# Mutating a minibinder against a Desulfovermiculus coiled-coil protein

The target was a coiled coil domain-containing protein from Desulfovermiculus, or possibly one domain of it. Its site was a long, mostly helical surface of hydrophobic side chains mixed with charged ones. All structures and binding outcomes here came from computation, not experiment.

Target sequence: MRTREEYIQDLKEKLDELNSKIDELQLQGKLAEMESRQEYEQQVQKFTDRRDEILERLNKMRDSSDEAWEDLRKGVDQAWSHLKEAFEQARSHFK

Starting binder, 88 residues: SISEILEYIIEAVEEALKKLEEMIRRKKREIEEEEDEGRREDLEEQLQILKALYELMMPLLKILKILLRVARRRERRERGGGGGEEEQ

A model of the two together, with the target as the first chain:
């Protein structure tokens, strides 16, 4: 069973990895040559701001009761699992 | 093709957003029904986190749509170039 600190760190790593993939695509130069570069950069900033907000709020709930924390964790896991399901459905469509 | 992969990912993210909206609506009802102020405050913070997750997925969806636009444009150039132009 993960501690609350381990859960927050695990989620941070997942969000940081996604942020890095987004930044890598931008740096590969494909978007540097595209008319949409400015729009892309704007959305990356919004993503980063929301990532930071999620992590900040999770840290504030670190001291919550066990019941409140487990309810929160289940909600966050459920939301993340929907995104994961989305990627799996996309992959299966090509097989 | 890249555009076909992006189309399916976009549809899947849109479905995930609908499920997250449902989770948010459900949490709002829990807050309205909760009589204890301490528990209500915990539920309110949980609601704010769910909203932040929703707002995280919205720019991700927009990024995917930008990438789809780019992919479709490139695929059109490749078809046109392959069909009528000499290779450089």
């Amino acid at each position: 069973m993960r501690t609350r600190e381990e859960y927050i760190q695990d989620l941070k790593e997942k969000l940081d990895e996604l942020n890095s993939k987004i930044d890598e695509l931008q740096l590969q130069g494909k978007l540097a040559e595209m008319e949409s570069r400015q729009e892309y950069e704007q959305q990356v900033q919004k993503f980063t701001d929301r990532r930071d907000e999620i992590l900040e709020r999770l840290n504030k709930m670190r001291d919550s009761s066990d019941e409140a924390w487990e309810d929160l964790r289940k909600g966050v896991d459920q939301a993340w699992s929907h995104l994961k399901e989305a990627f799996e459905q996309a992959r299966s469509h090509f097989k | 093709s890249i555009s076909e992969i992006l189309e399916y990912i976009i549809e899947a993210v849109e479905e995930a957003l609908k499920k997250l909206e449902e989770m948010i609506r459900r949490k709002k009802r829990e807050i309205e029904e909760e009589e204890d102020e301490g528990r209500r405050e915990d539920l309110e913070e949980q609601l704010q986190i769910l909203k932040a997750l929703y707002e995280l997925m919205m720019p991700l969806l927009k990024i995917l749509k930008i990438l789809l636009r780019v992919a479709r444009r490139r695929e059109r150039r490749e078809r046109g170039g392959g069909g009528g132009e000499e290779e450089q």

The binder met the site with two helices. Each mutant was compared with the parent sequence, meaning the best design up to that point.

## K19Y+L50N+E55D+L60R

Binder Lys19 lay against target His82, Leu50 grazed Gly75, Glu55 met Arg50, and Leu60 rested on Phe47 and Leu83. Mutating all four was predicted to weaken binding greatly, and no reliable pose emerged. Putting arginine's charge among hydrophobic side chains was a plausible cause, though the mutations were not separated.

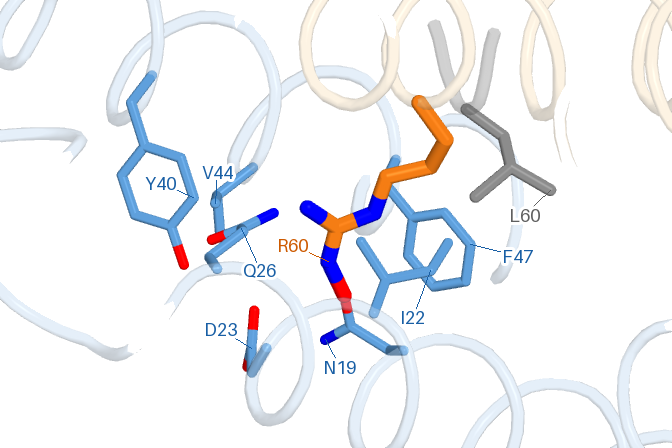
L60R near target Ile22, Val44 and Phe47, with the old side chain gray, the new one orange and target residues blue. Dashes in these pictures mark polar contacts in a single prediction; the discussion ignores those that don't recur across predictions.

## E4A

Binder Glu4 had no consistent target contact. Alanine left predicted binding about the same and made no steady contact either. Elsewhere, binder Arg39 gained a salt bridge to target Glu67, while Arg69 lost its hydrogen bond to target Ser36.

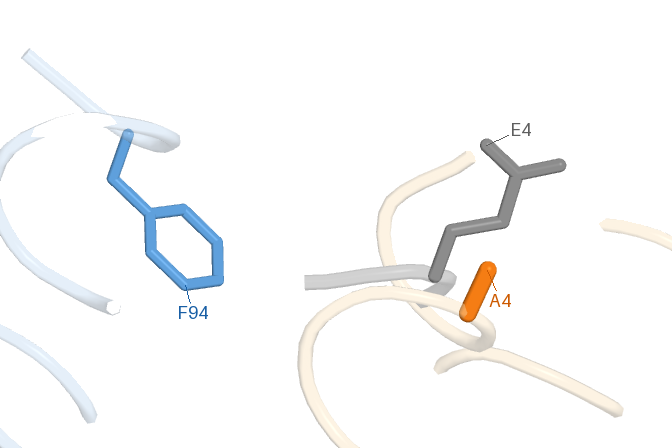
E4A beside target Phe94.

## Y8T+A52W+L56V+I66H

Binder Tyr8 touched target His93, Ala52 met Glu53 and Ile54, and Ile66 met Glu39 and Tyr40. Binder Leu56 nestled among target Phe47, Arg50, Arg51 and Ile54. This mutant was predicted to weaken binding sharply and could not be placed with confidence. Tryptophan may have crowded the interface while the shorter valine left a gap.

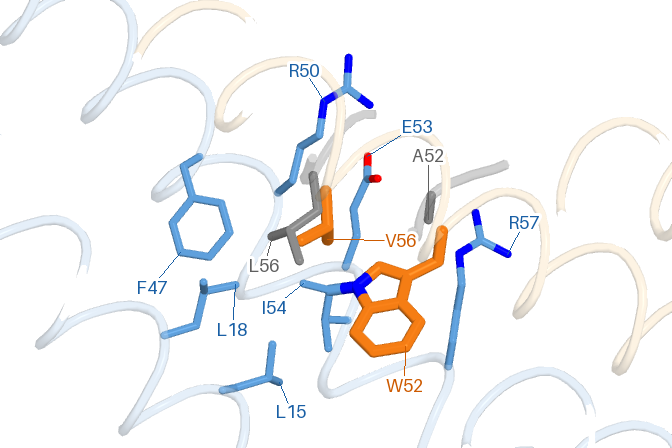
L56V and A52W near target Phe47, Arg50, Glu53 and Ile54.

## E45L+E55R+K62L+R73L

Binder Glu45 formed a salt bridge with target Arg57 and touched Met61. Binder Glu55 lay on target Arg50 near Glu53, Lys62 lay on Gln43 near Lys46, and Arg73 brushed Glu35. Together, the mutations were predicted to weaken binding.

Leu45 kept target Met61 but lost the salt bridge, Leu62 kept Gln43, and Leu73 made no steady contact. Binder Arg55 paired with target Glu53 but sat close to Arg50 and Arg57. Removing two acids beside these arginines probably cost more than the new pairing returned.

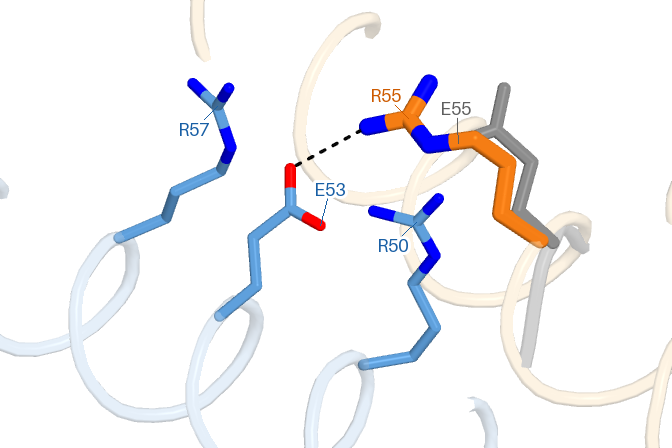
E55R among target Arg50, Glu53 and Arg57.

## Y8W+L56Y+L60Q+L67A

Binder Tyr8 touched target His93, Leu56 and Leu60 shared Phe47, and Leu67 rested on Leu25 and Tyr40. Predicted binding was weaker for this mutant.

Trp8 kept target His93. Tyr56 reached target Leu15 and Leu18, hydrogen bonding to the Leu15 backbone and Asn19. Gln60 also bonded to target Asn19 but left Leu83, and Ala67 lost its contacts. The new hydrogen bonds may not have repaid the burial of polar groups and the loss of leucine packing.

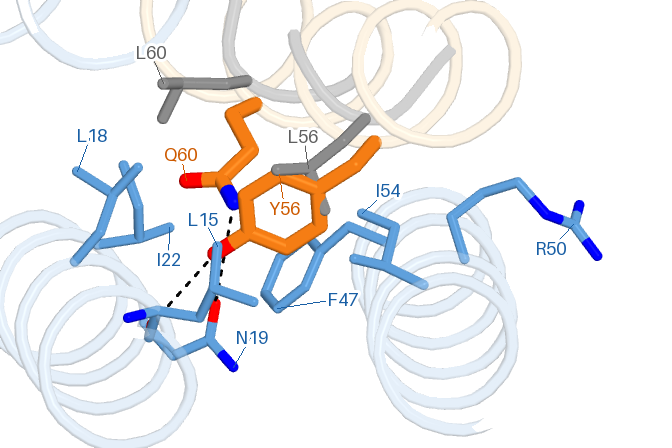
L56Y and L60Q near target Leu15, Leu18, Asn19 and Phe47.

## Q46I

Binder Gln46 rested against target Leu72. Isoleucine was predicted to strengthen binding, and this mutant became the parent sequence.

Ile46 kept target Leu72 and added Met61 and Asp71. A branched hydrocarbon probably suited the methionine and leucine better than an amide, which gives up water when buried. The Arg39 salt bridge appeared and the Arg69 hydrogen bond disappeared, but E4A had done the same without benefit.

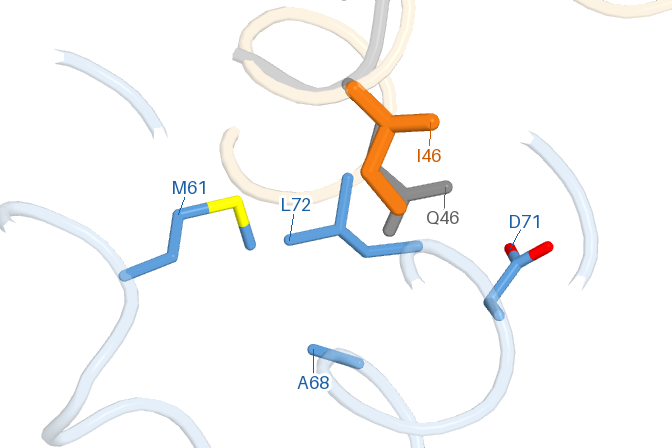
Q46I beside target Met61, Asp71 and Leu72.

## I5F

Binder Ile5 touched target Phe94. With phenylalanine there, predicted binding barely moved. The ring settled against target Gln89, Ala90 and His93 instead, apparently exchanging one contact surface for another of similar value.

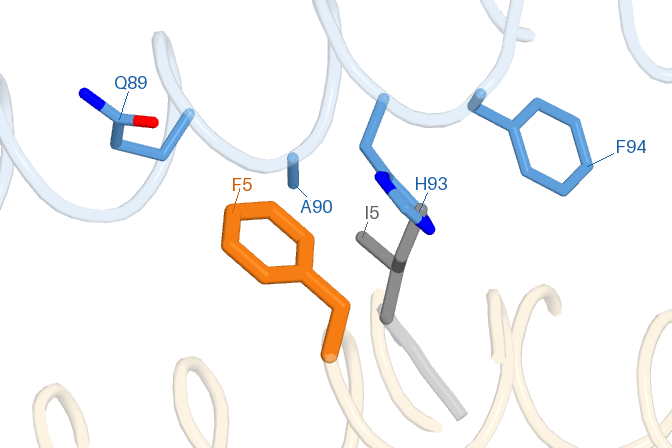
I5F near target Gln89, Ala90, His93 and Phe94.

## L60V

In the current parent sequence, binder Leu60 touched target Leu83 and Phe87. Valine was predicted to leave binding essentially unchanged. It touched target Phe47 instead, suggesting that this hydrophobic region could accommodate a smaller nonpolar residue.

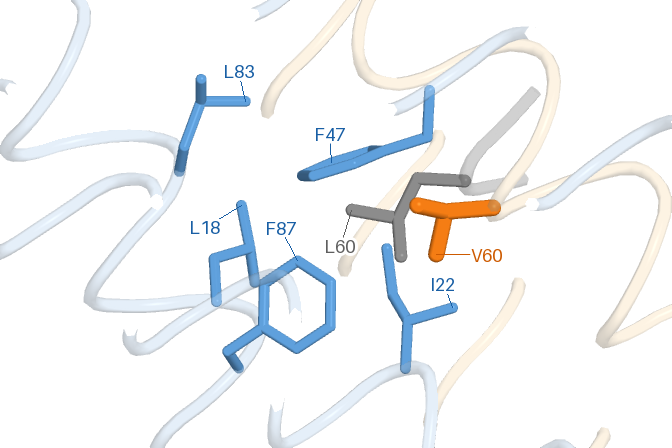
L60V among target Phe47, Leu83 and Phe87.

## A16S+L60I+I66Q+R69H

Binder Ala16 touched target His82, Leu60 met Leu83 and Phe87, Ile66 met Glu39 and Tyr40, and Arg69 formed a salt bridge with Glu39. The combination had little effect on predicted binding.

Ser16 hydrogen bonded to the target His82 backbone, and Ile60 lay against target Ile22 and Phe47. His69 lost the salt bridge, while Gln66 hydrogen bonded to target Glu39. Gains and losses may have cancelled, with position 60 staying hydrophobic.

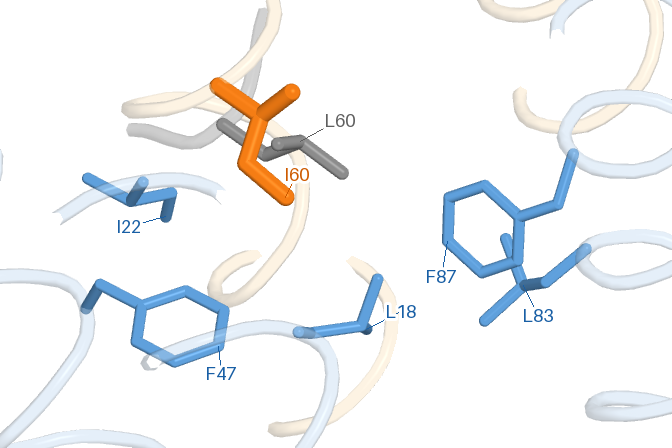
L60I among target Ile22, Phe47, Leu83 and Phe87.

## I5L+I9L+L53V+P59A

Binder Ile5 touched target Phe94, Ile9 met Phe87 and Ala90, Leu53 met Ile54 and Val76, and Pro59 met Gln43, Lys46 and Phe47. This mutant was predicted to bind about as well as the parent sequence.

Leu5 moved to target His93, and Leu9 to Ala86 and Ala90. Val53 lost target Val76, and Ala59 lost Gln43. All four stayed nonpolar, which may explain the tolerance, although opposing effects could have been hidden.

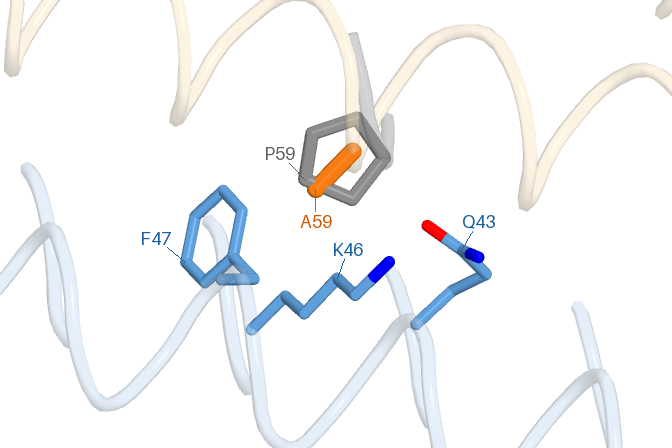
P59A beside target Gln43, Lys46 and Phe47.

## K62F

Binder Lys62 leaned on target Gln43, near the like charge of Lys46. Phenylalanine made no appreciable difference to predicted binding. It removed that charge pairing but still touched only Gln43, so the repulsion was probably minor.

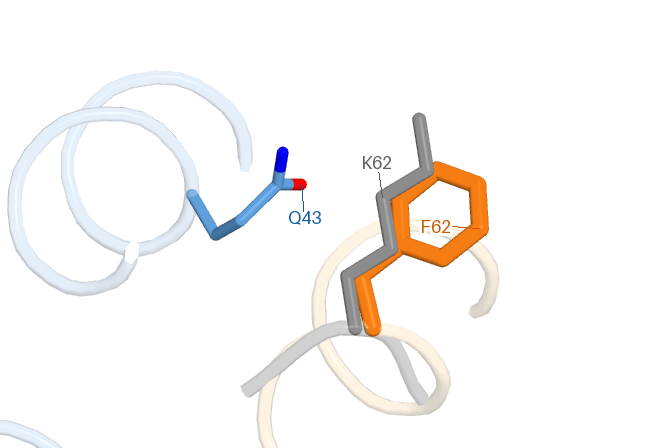
K62F beside target Gln43.

## I63A

Binder Ile63 was surrounded by target Ile22, Tyr40, Gln43 and Val44. Trimming it to alanine left predicted binding roughly level. Ala63 retained only target Tyr40, while binder Leu67 gained target Leu31 and Arg69 regained Ser36. Those shifts may have compensated, but the contacts did not clearly explain the tolerance.

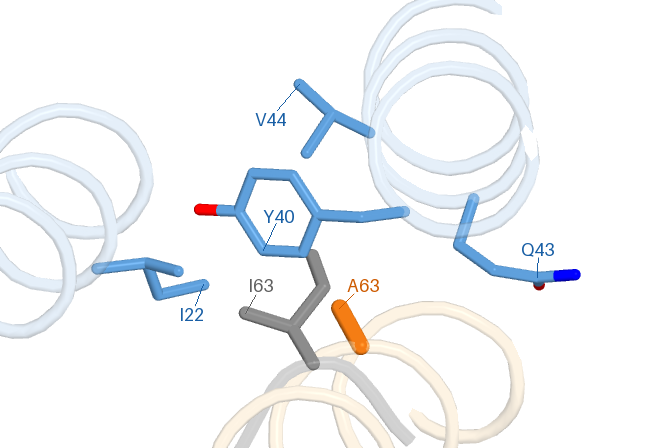
I63A facing target Ile22, Tyr40, Gln43 and Val44.

## I2F+I5F+A52L+M57Q

Binder Ile2 had no steady contact, Ile5 touched target Phe94, Ala52 met Glu53 and Ile54, and Met57 met Leu83. These mutations were predicted to strengthen binding, and all four entered the parent sequence.

Phe2 reached target Leu25, Gln28 and Gly29, while Phe5 spanned Leu25, Ala90 and Phe94. Leu52 added target Arg57, and Gln57 kept Leu83. The two rings plausibly extended the hydrophobic interface at the binder's N-terminal end. However, I5F alone had been neutral, and no single mutation could be credited.

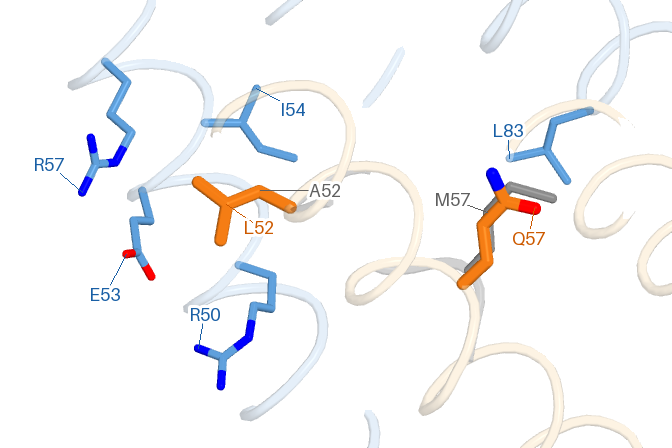
A52L and M57Q near target Glu53, Ile54, Arg57 and Leu83.

## I63T

Binder Ile63 still contacted target Ile22, Tyr40, Gln43 and Val44. Threonine was predicted neither to strengthen nor to weaken binding noticeably. Like alanine, it kept only Tyr40, again suggesting that this position did not need isoleucine's bulk.

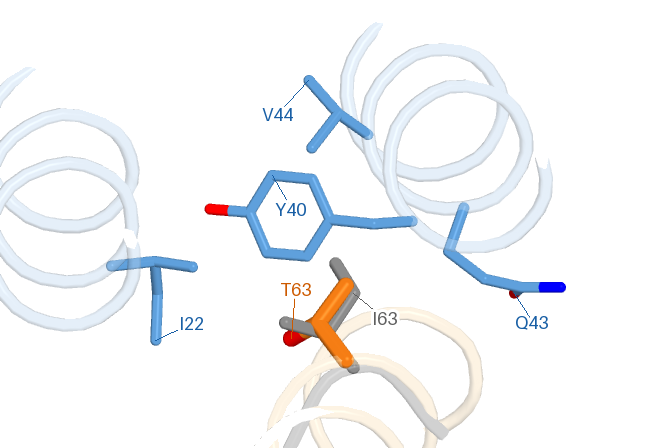
I63T facing target Ile22, Tyr40, Gln43 and Val44.

## I9N+I49E+P59R+I63R

Binder Ile9 touched target Phe87 and Ala90, and Ile49 sat among Arg57, Leu58, Met61 and Leu72. Binder Pro59 and Ile63 covered the target surface around Tyr40, Gln43 and Phe47. Predicted binding weakened drastically, with no dependable pose. The likely problem was forcing polar or charged groups into nonpolar contacts, with Arg59 also approaching positively charged target Lys46.

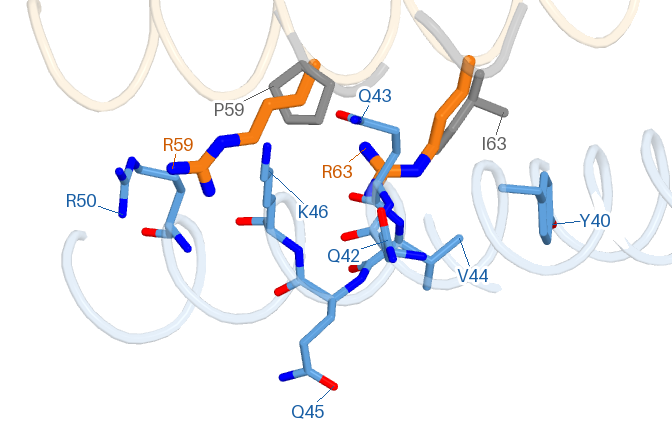
I63R and P59R laid onto the parent sequence's pose, near target Tyr40, Gln43, Val44 and Lys46.

## E4A

Binder Glu4 now touched target Phe94. Alanine again left predicted binding about where it was. It kept that contact, so the acidic group apparently contributed little.

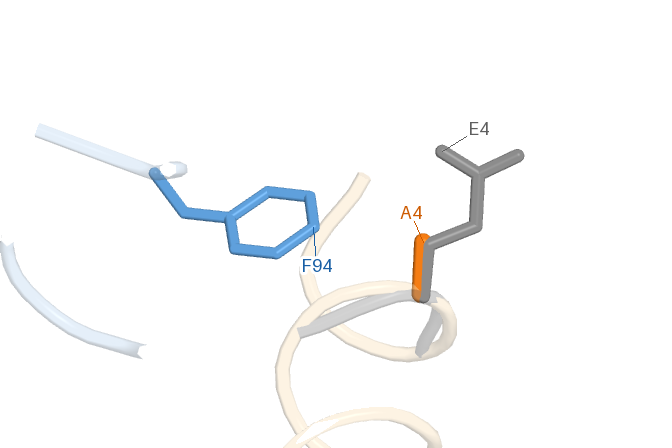
E4A next to target Phe94.

## P59A

Binder Pro59, within the second helix, touched target Gln43, Lys46 and Phe47. Alanine alone was predicted to strengthen binding and was kept.

Ala59 retained target Lys46 and Phe47 but lost Gln43, and binder Leu52 lost target Arg57, so contacts did not explain the gain. Proline lacks the backbone NH needed for helical hydrogen bonding, and alanine may have allowed a more regular helix. The earlier mutant containing P59A had been neutral, perhaps because of its other mutations or its different parent sequence.

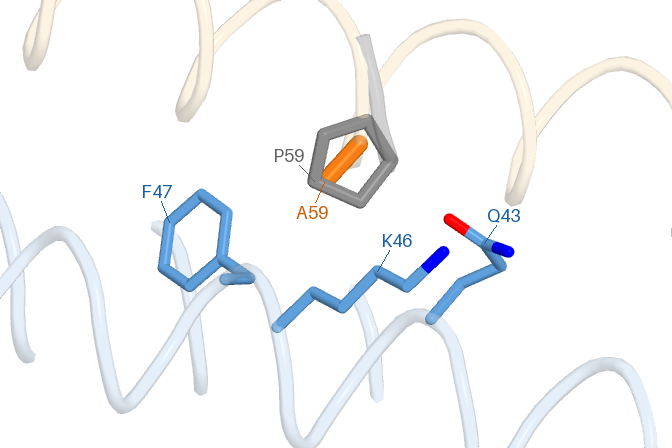
P59A against target Gln43, Lys46 and Phe47.

## The resulting design

The best design carried I2F+I5F+Q46I+A52L+M57Q+P59A. It had a confidently modelled interface and was predicted to bind far more strongly than the starting binder.

Final sequence: SFSEFLEYIIEAVEEALKKLEEMIRRKKREIEEEEDEGRREDLEEILQILKLLYELQMALLKILKILLRVARRRERRERGGGGGEEEQ

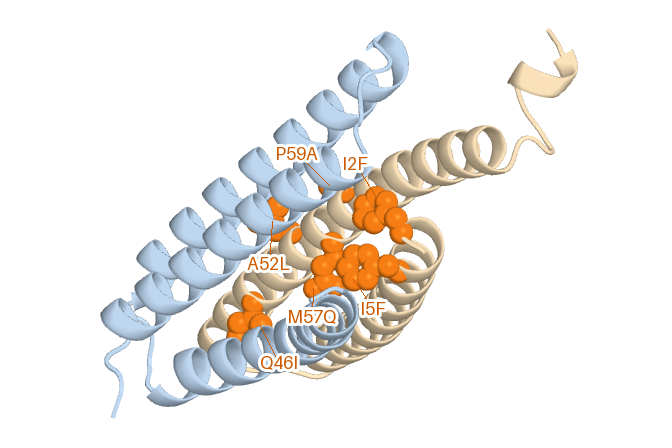
The final complex, with the target pale blue, the binder pale orange and the mutated side chains as orange spheres.

## What this target wants from a binder

The predictions favored a long hydrophobic stripe on the binder's second helix. Ile46 and Ile49 covered target Leu72, with Ile46 also reaching Met61. Leu52, Leu53 and Leu56 gathered around target Ile54, Leu56 and Leu60 shared Phe47, and Leu67 met Leu25 and Tyr40. On the first helix, Phe2 and Phe5 covered target Leu25, and Ile9 met Phe87.

The clearest single preferences were isoleucine over glutamine at binder position 46 and, in the later parent sequence, alanine over proline at 59. The aromatic pair at 2 and 5 was favored only as part of a group, as was keeping the acids at 45 and 55 opposite target Arg57 and Arg50. Binder position 60 accepted leucine, valine or isoleucine, 63 tolerated small residues, and 4 and 62 were indifferent to the mutations tried.

The predictions argued against charged or strongly polar residues at binder positions 9, 49 and 60, arginine at 55, 59 or 63, tryptophan at 52, and valine or tyrosine at 56. Each warning came from a combined mutant, so it applies more firmly to the combination than to any one mutation.